Side-chain variants of a minibinder against an intradiol ring-cleavage dioxygenase

A loop phenylalanine, flanked by a proline and a tyrosine, marks the site considered here on an intradiol ring-cleavage dioxygenase from Pseudomonadota. The surrounding surface consists mostly of loops that mix ring-bearing residues with polar and charged ones.

Target sequence: MLPTRRSLLTAFLALPTLPVAGRAAAQFLPPTPACGDEHDLTLARTAGPFYKPEAPLRHELAGDAPNGERITLAGYVLDARCRPVADSLVEIWHADETGAYDNDGFRLRGHQMTDERGRWWFATVVPALYPGRTRHYHFRVRRPGAAILTTQLFFPNEPENDRDRLYAPELLLDIRPTADGKFGRFDFVV

Starting minibinder, 85 residues: MVYEVLKEVKKKLKEKGLPEQKVALFLFMLYKGQGDGLNEDDVDDYVDEVMNAVKVMGKGFSSEDVKKELEEFKDEVDELMEKVK

Structure prediction before any mutation:
Amino acid sequence: MLPTRRSLLTAFLALPTLPVAGRAAAQFLPPTPACGDEHDLTLARTAGPFYKPEAPLRHELAGDAPNGERITLAGYVLDARCRPVADSLVEIWHADETGAYDNDGFRLRGHQMTDERGRWWFATVVPALYPGRTRHYHFRVRRPGAAILTTQLFFPNEPENDRDRLYAPELLLDIRPTADGKFGRFDFVV
Amino acid sequence: MVYEVLKEVKKKLKEKGLPEQKVALFLFMLYKGQGDGLNEDDVDDYVDEVMNAVKVMGKGFSSEDVKKELEEFKDEVDELMEKVK
């Protein structure tokens, strides 16, 4: 009896591992840290020249680049008081594992709406460096009734970050390894 | 306001010698991507990103590719270019 209870308690106390599936990874996001009643809005950045409107509604992008390193991106959309915001647009586009953008179609482009708890996720690949820029993703985010936020998210530990005028440490993904690739966390404040 | 920022971007792209069709395409992509978040303080960043893209894409994004993209969004591009005359 006691060994079984202790074993169950030990199993429940085991450090959680991040799930490898994109939807499941979003389900296990830890709550946003308290940010008080006032929090700086996520810094805006240029869309650059490769945005295409009307990207499809989808979470799963990695099949577009089968040779790319797998990564799940996830987080919240929050208001300035760190409250999660449902039904917010989150849109992504980025270069593939060779550094190329698909301007003819919608490879590695997609959009979604945050769920009832303000969560978003994309299963995609790690982009290669696009010449003249550090490694990055493009995002557009809009909570209901607000102006759009257009920005970029960056990777930690990239030497090119120091040479990219658009880089900012406030736009860093929190990157962790997973069994099948990587997981990157970012919460938008809009 | 949005159109005033785009007029300045258009002007600077033309001053850098970008052909009219590329100006139209990249201005449209910027307009759609940036939306009502266009900021006059960022005009030089917008121009720099377009000119870097032109430099990088040169051989790999031909006049025919530009025409194809412009045709895909023809009505919206034409409307935008009318507003930023």
């Amino acid at each position: 009896m006691l060994p079984t209870r202790r074993s169950l308690l030990t199993a429940f106390l085991a450090l959680p591992t991040l799930p490898v599936a994109g939807r499941a990874a979003a389900q296990f996001l830890p709550p946003t840290p308290a940010c008080g009643d006032e929090h700086d809005l996520t810094l805006a950045r240029t869309a650059g020249p490769f945005y295409k409107p009307e990207a499809p509604l989808r979470h799963e992008l990695a099949g577009d680049a089968p040779n790319g390193e797998r990564i799940t991106l996830a987080g919240y959309v929050l208001d300035a008081r760190c409250r999660p915001v449902a039904d917010s647009l989150v849109e992504i586009w980025h270069a593939d594992e060779t550094g190329a953008y698909d301007n003819d179609g919608f490879r590695l482009r997609g959009h979604q709406m945050t769920d009832e708890r303000g969560r978003w996720w994309f299963a995609t690949v790690v982009p290669a460096l696009y010449p003249g820029r550090t490694r990055h993703y493009h995002f557009r985010v809009r909570r209901p009734g607000a102006a759009i936020l257009t920005t970029q998210l960056f990777f930690p530990n990239e030497p090119e970050n120091d040479r990219d005028r658009l880089y900012a440490p406030e736009l860093l993904l929190d990157i962790r390894p997973t069994a099948d690739g990587k997981f990157g966390r970012f919460d938008f404040v809009v | 306001m949005v159109y005033e920022v785009l007029k300045e971007v258009k002007k600077k792209l033309k001053e850098k010698g970008l052909p009219e069709q590329k100006v139209a395409l990249f201005l449209f992509m910027l307009y759609k991507g940036q939306g009502d978040g266009l900021n006059e303080d960022d005009v030089d960043d917008y121009v720099d990103e377009v000119m870097n893209a032109v430099k990088v894409m040169g051989k790999g994004f031909s006049s025919e590719d530009v025409k194809k993209e412009l045709e895909e969004f023809k009505d919206e591009v034409d409307e935008l270019m009318e507003k930023v005359k």

All structures are predicted, and every change in binding is a computational estimate from those structures rather than a measurement.

In the starting design, binder helix 2 lies along the target loop from Thr46 to Pro53 and makes backbone hydrogen bonds to the target's strand residues Arg140 and Thr150. Helix 3 covers the target's loop phenylalanine, Phe50, along with Tyr130 and Pro131, while helix 4 sits beside target Lys52 and Pro53. Each variant is made from the running best and compared with it.

Mutating binder Phe73 to His, in helix 4, gives a poorer predicted binder than the start. The phenylalanine rests against target Lys52 and Pro53. The variant cannot be placed reliably on the target, so its contacts offer no explanation.

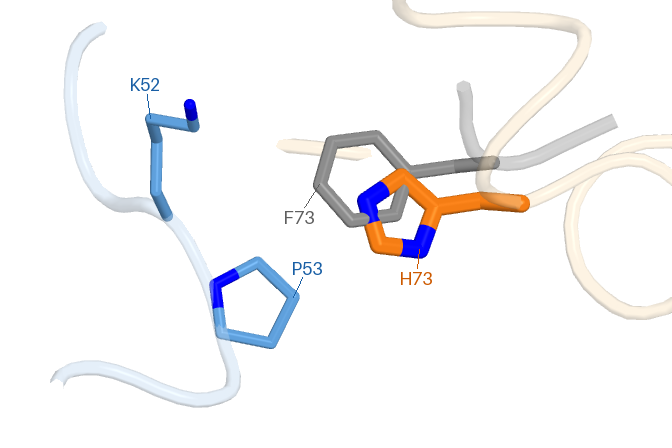
Binder Phe73 to His beside target Lys52 and Pro53, with the old side chain gray, the new one orange and target residues blue. In every panel, a dashed line is a polar contact in that particular model; the text goes by what most predictions agree on, which may be fewer bonds.

Binder Gln34 to Gly, in helix 2, is predicted to be damaging. The glutamine lies against target Thr46 and Thr150 and hydrogen bonds to the backbone of Ala47. No dependable pose emerges for the variant, but glycine has no side chain to supply these interactions and may also loosen the helix.

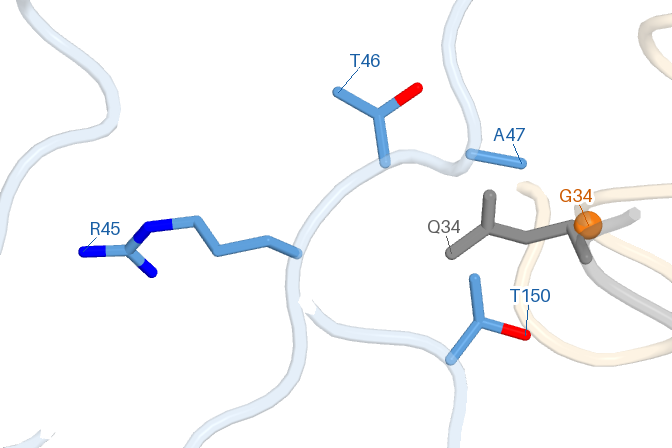
Binder Gln34 to Gly, with target Arg45, Thr46, Ala47 and Thr150.

Changing binder Asp65 to Ile, in helix 4, yields a far better predicted binder, which becomes the running best. The aspartate has no consistent contact with the target, whereas isoleucine settles against target Asn103 and Asp104, and the backbone of binder Gly60 gains a hydrogen bond to Asn103. The benefit probably comes from engaging this loop, perhaps helped by removing a negative charge near Asp104.

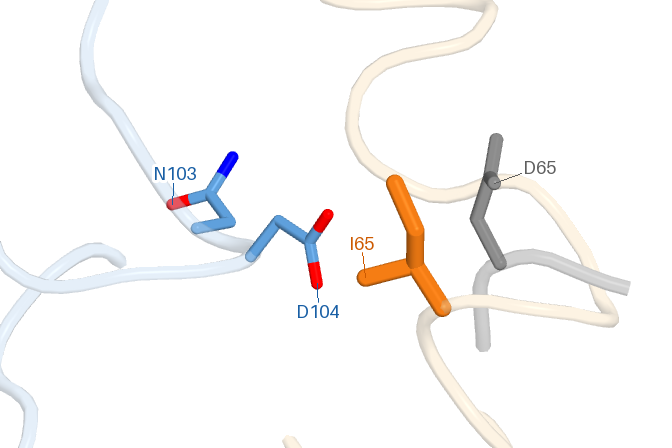
Binder Asp65 to Ile, with target Asn103 and Asp104.

With Ile65 in place, binder Gln34 to His is predicted to be severely damaging. Here the glutamine touches target Thr46 and hydrogen bonds to the backbone of Arg45 and Ala47. The variant's placement is uncertain, but the losses with both glycine and histidine suggest that this stretch of backbone needs glutamine's reach and amide group.

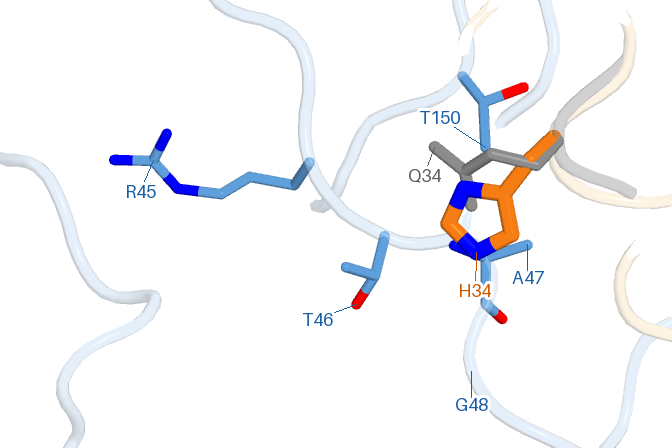
Binder Gln34 to His, laid onto the earlier design's pose, with target Arg45 through Gly48 and Thr150.

A poorer predicted binder results from mutating binder Val56 to Phe in helix 3. Valine contacts target Tyr130 and Pro131, while phenylalanine keeps only Pro131. Binder Glu49 loses its hydrogen bond to target Thr46, although binder Asp36 gains contacts with target Ala147 and Ile148, and binder Asp48 pairs with target Arg165. These scattered changes suggest that the bulky ring shifts how the binder sits.

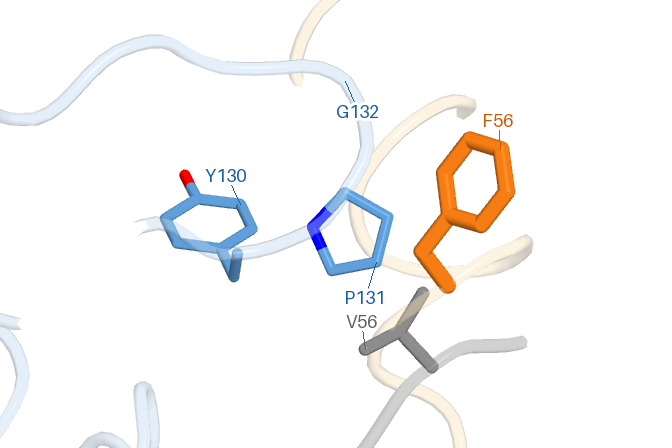
Binder Val56 to Phe, with target Tyr130, Pro131 and Gly132.

Binder Phe73 to His, now made alongside Ile65, is predicted to be advantageous and is carried forward. In this background phenylalanine lies against target Pro53 and Glu54, which histidine only grazes, so the contacts do not account for the gain. The same mutation has opposite predicted effects with Asp65 and Ile65, showing how an outcome can depend on the rest of the design.

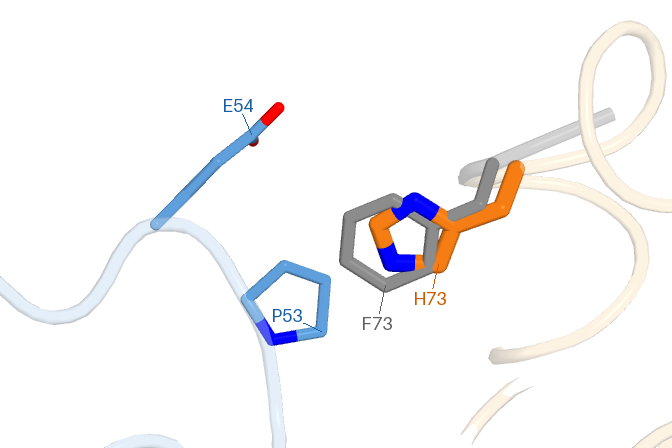
Binder Phe73 to His, with target Pro53 and Glu54.

Shortening binder Lys32 to Ala, in helix 2, makes a far poorer predicted binder. Lysine lies against target Tyr51 and Pro53, and its backbone hydrogen bonds to target Arg140. The variant has no trustworthy pose. Since alanine could in principle keep the backbone bond, the likelier loss is the long side chain covering the target's rings.

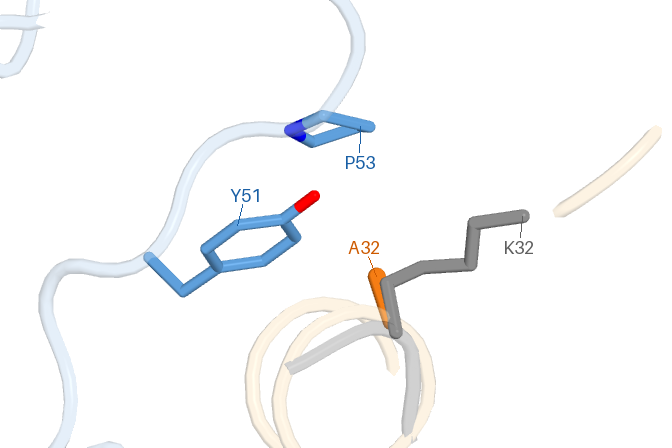
Binder Lys32 to Ala, laid onto the earlier design's pose, with target Tyr51 and Pro53.

The variant changing binder Met29 to Arg, also in helix 2, is a better predicted binder and becomes the running best. Methionine contacts only target Lys52. Arginine lies along both Tyr51 and Lys52 and hydrogen bonds to target Asn103 and the backbone of Pro49. These gains apparently outweigh its proximity to the target's positive Lys52 and Arg109. In helix 4, binder Lys68 loses a hydrogen bond to the backbone of target Asp104, and binder Glu69 loses both its salt bridge to Lys52 and its unfavorable approach to Asp104.

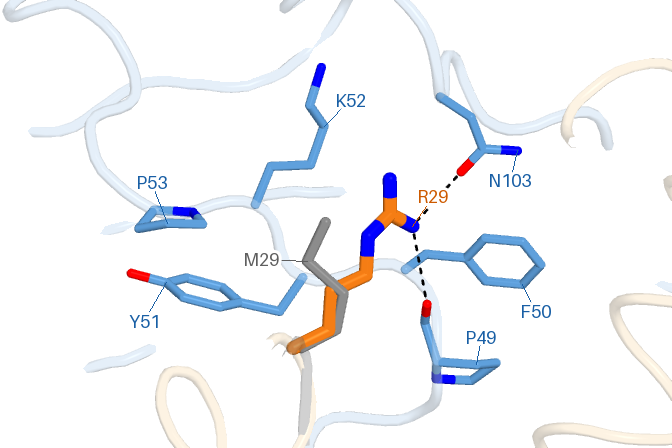
Binder Met29 to Arg, with target Pro49 through Pro53 and Asn103.

Binder Arg29 to Thr is predicted to be damaging. Threonine touches target Pro49 and Tyr51 but lacks arginine's hydrogen bonds. The earlier contacts of binder Lys68 and Glu69 return without making up the difference, which suggests that arginine's value lies in its long reach and polar tip.

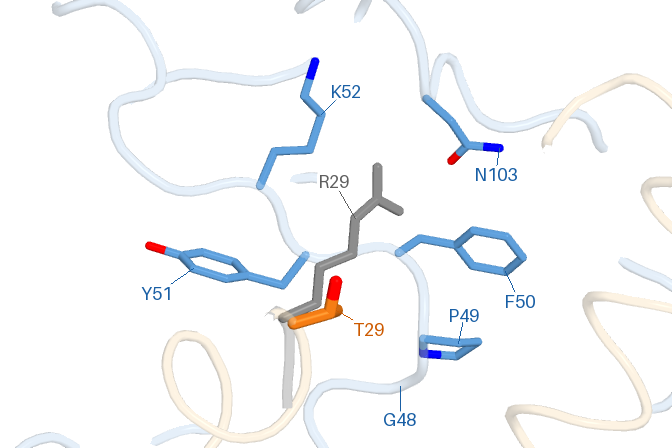
Binder Arg29 to Thr, with target Gly48 through Lys52 and Asn103.

Enlarging binder Ala53 to Ile, in helix 3, produces a far poorer predicted binder. Alanine sits against target Pro49 and Phe50, and isoleucine additionally reaches Tyr130. However, binder Glu49 leaves target Thr46 and pairs with Arg133, while binder Met57 loses target Tyr101. New contacts from binder Asp36 to target Ala147 and Ile148 do not compensate. The extra bulk probably wedges helix 3 out of position.

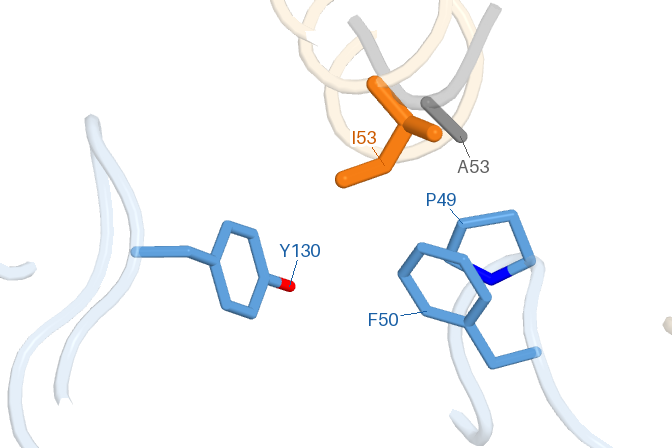
Binder Ala53 to Ile, with target Pro49, Phe50 and Tyr130.

Binder Ala53 to Val is predicted to be damaging, though less so than isoleucine. Valine keeps the contacts with target Pro49 and Phe50, but binder Met57 again loses target Tyr101. The penalty grows with side-chain size, consistent with little spare room where the helix crosses this loop.

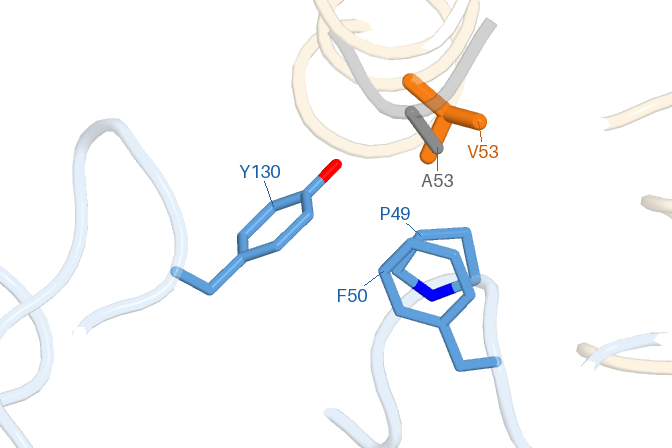
Binder Ala53 to Val, with target Pro49, Phe50 and Tyr130.

One turn along helix 3, binder Met57 to Leu is predicted to be tolerated, leaving the running best unchanged. Methionine spans target Phe50, Ala100, Tyr101 and Tyr130, of which leucine retains Phe50 and Tyr130. Binder Arg29 gains contact with Phe50 and binder Glu49 pairs with target Arg133, possibly offsetting the shorter reach.

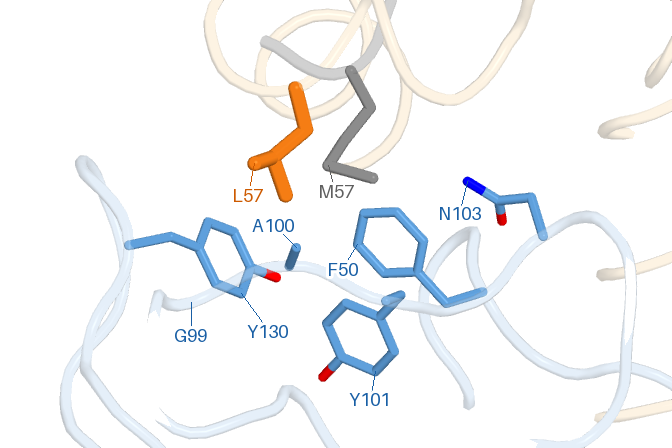
Binder Met57 to Leu, with target Phe50, Gly99 through Tyr101, Asn103 and Tyr130.

Mutating binder Tyr46 to Leu, in helix 3, leaves predicted binding about the same and is not carried forward. Either side chain rests on target Thr46, so an aromatic ring seems unnecessary. Nearby, binder Gln34 trades its hydrogen bond to the backbone of target Arg45 for packing against Ala47, and binder Glu49 loses its packing against Thr46.

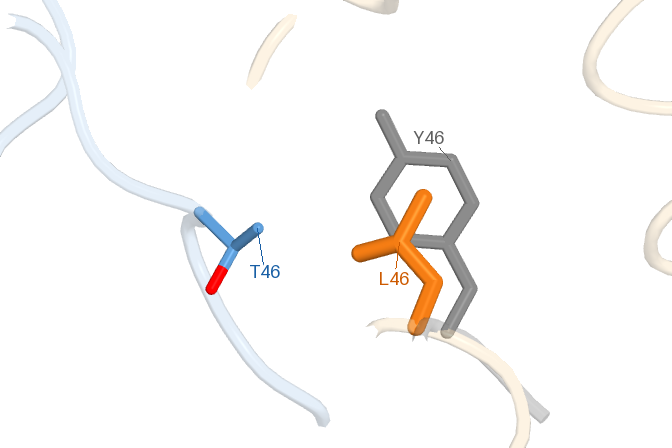
Binder Tyr46 to Leu, with target Thr46.

Binder Met57 to Glu is predicted to be neutral, and methionine stays in the running best. Glutamate gives up target Ala100 and Tyr101 but still touches Phe50 and hydrogen bonds to Tyr130, while binder Arg29 gains a bond to the backbone of target Asn103. As with leucine, engaging Phe50 and Tyr130 appears sufficient.

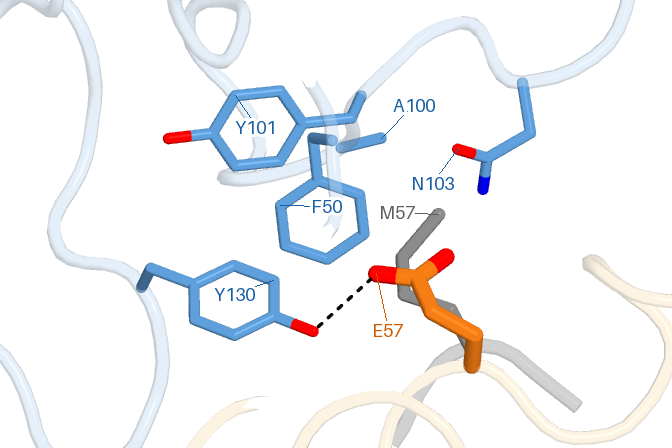
Binder Met57 to Glu, with target Phe50, Ala100, Tyr101, Asn103 and Tyr130.

Lengthening binder Asp45 to Glu, in helix 3, gives a comparable predicted binder that does not replace the running best. Aspartate's close packing against target Arg165 disappears, but the salt bridge survives, suggesting that the charge pair accommodates either length.

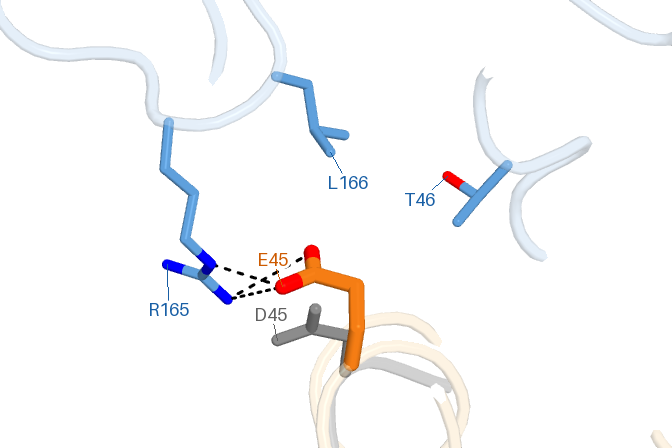
Binder Asp45 to Glu, with target Thr46, Arg165 and Leu166.

Binder Glu49 to Lys, a charge reversal in helix 3, is predicted to be strongly damaging. Glutamate touches and hydrogen bonds to target Thr46, and in some designs pairs with target Arg133. The variant cannot be positioned with confidence, but lysine plausibly forfeits the hydrogen bond and brings positive charge toward that arginine.

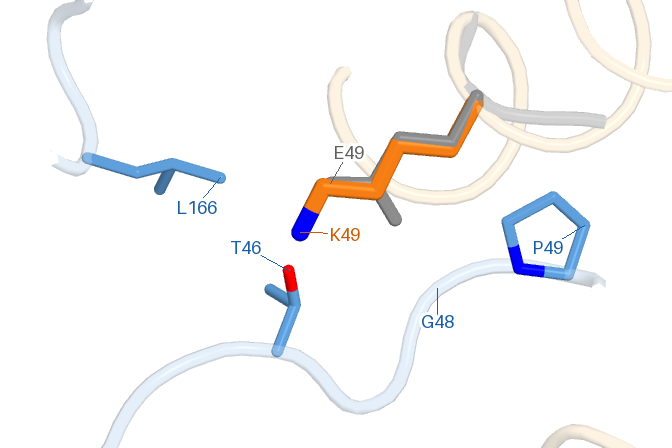
Binder Glu49 to Lys, laid onto the earlier design's pose, with target Thr46, Gly48, Pro49 and Leu166.

The best design overall combines Asp65 to Ile, Phe73 to His and Met29 to Arg. It is a far better predicted binder than the start, and its interface is modelled with confidence.

Final sequence: MVYEVLKEVKKKLKEKGLPEQKVALFLFRLYKGQGDGLNEDDVDDYVDEVMNAVKVMGKGFSSEIVKKELEEHKDEVDELMEKVK

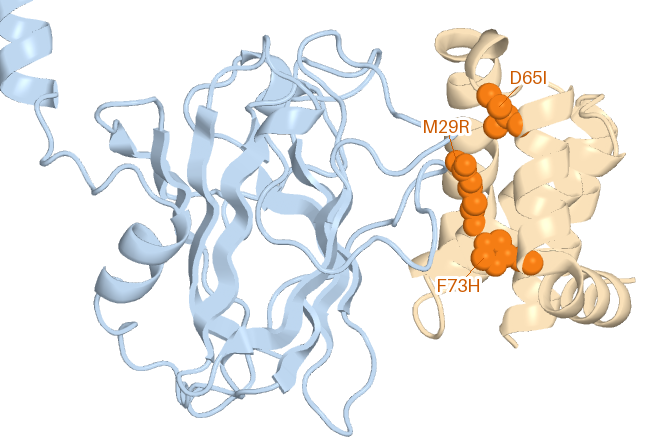
The final complex, with the target pale blue, the binder pale orange and the changed binder side chains Arg29, Ile65 and His73 as orange spheres.

The predictions favor a binder that follows the target's Thr46 to Pro53 loop closely and also reaches Asn103 and Asp104. On binder helix 2, they favor Gln34 for hydrogen bonds to the loop backbone, the long side chain of Lys32 over target Tyr51 and Pro53, and Arg29 bridging target Pro49 and Asn103. On binder helix 3, they favor a small Ala53 against target Pro49 and Phe50, a compact Val56 by target Pro131, and an acidic Glu49 by target Thr46. On binder helix 4, nonpolar Ile65 brings the largest predicted gain, and His73 is preferred only in its presence.

Binder positions 45, 46 and 57 are more permissive, accepting the tested replacements that keep their main target partners. The changes to avoid are added bulk at binder positions 53 and 56, shortening Lys32 or Arg29, giving up the amide of Gln34, and placing a positive charge at position 49.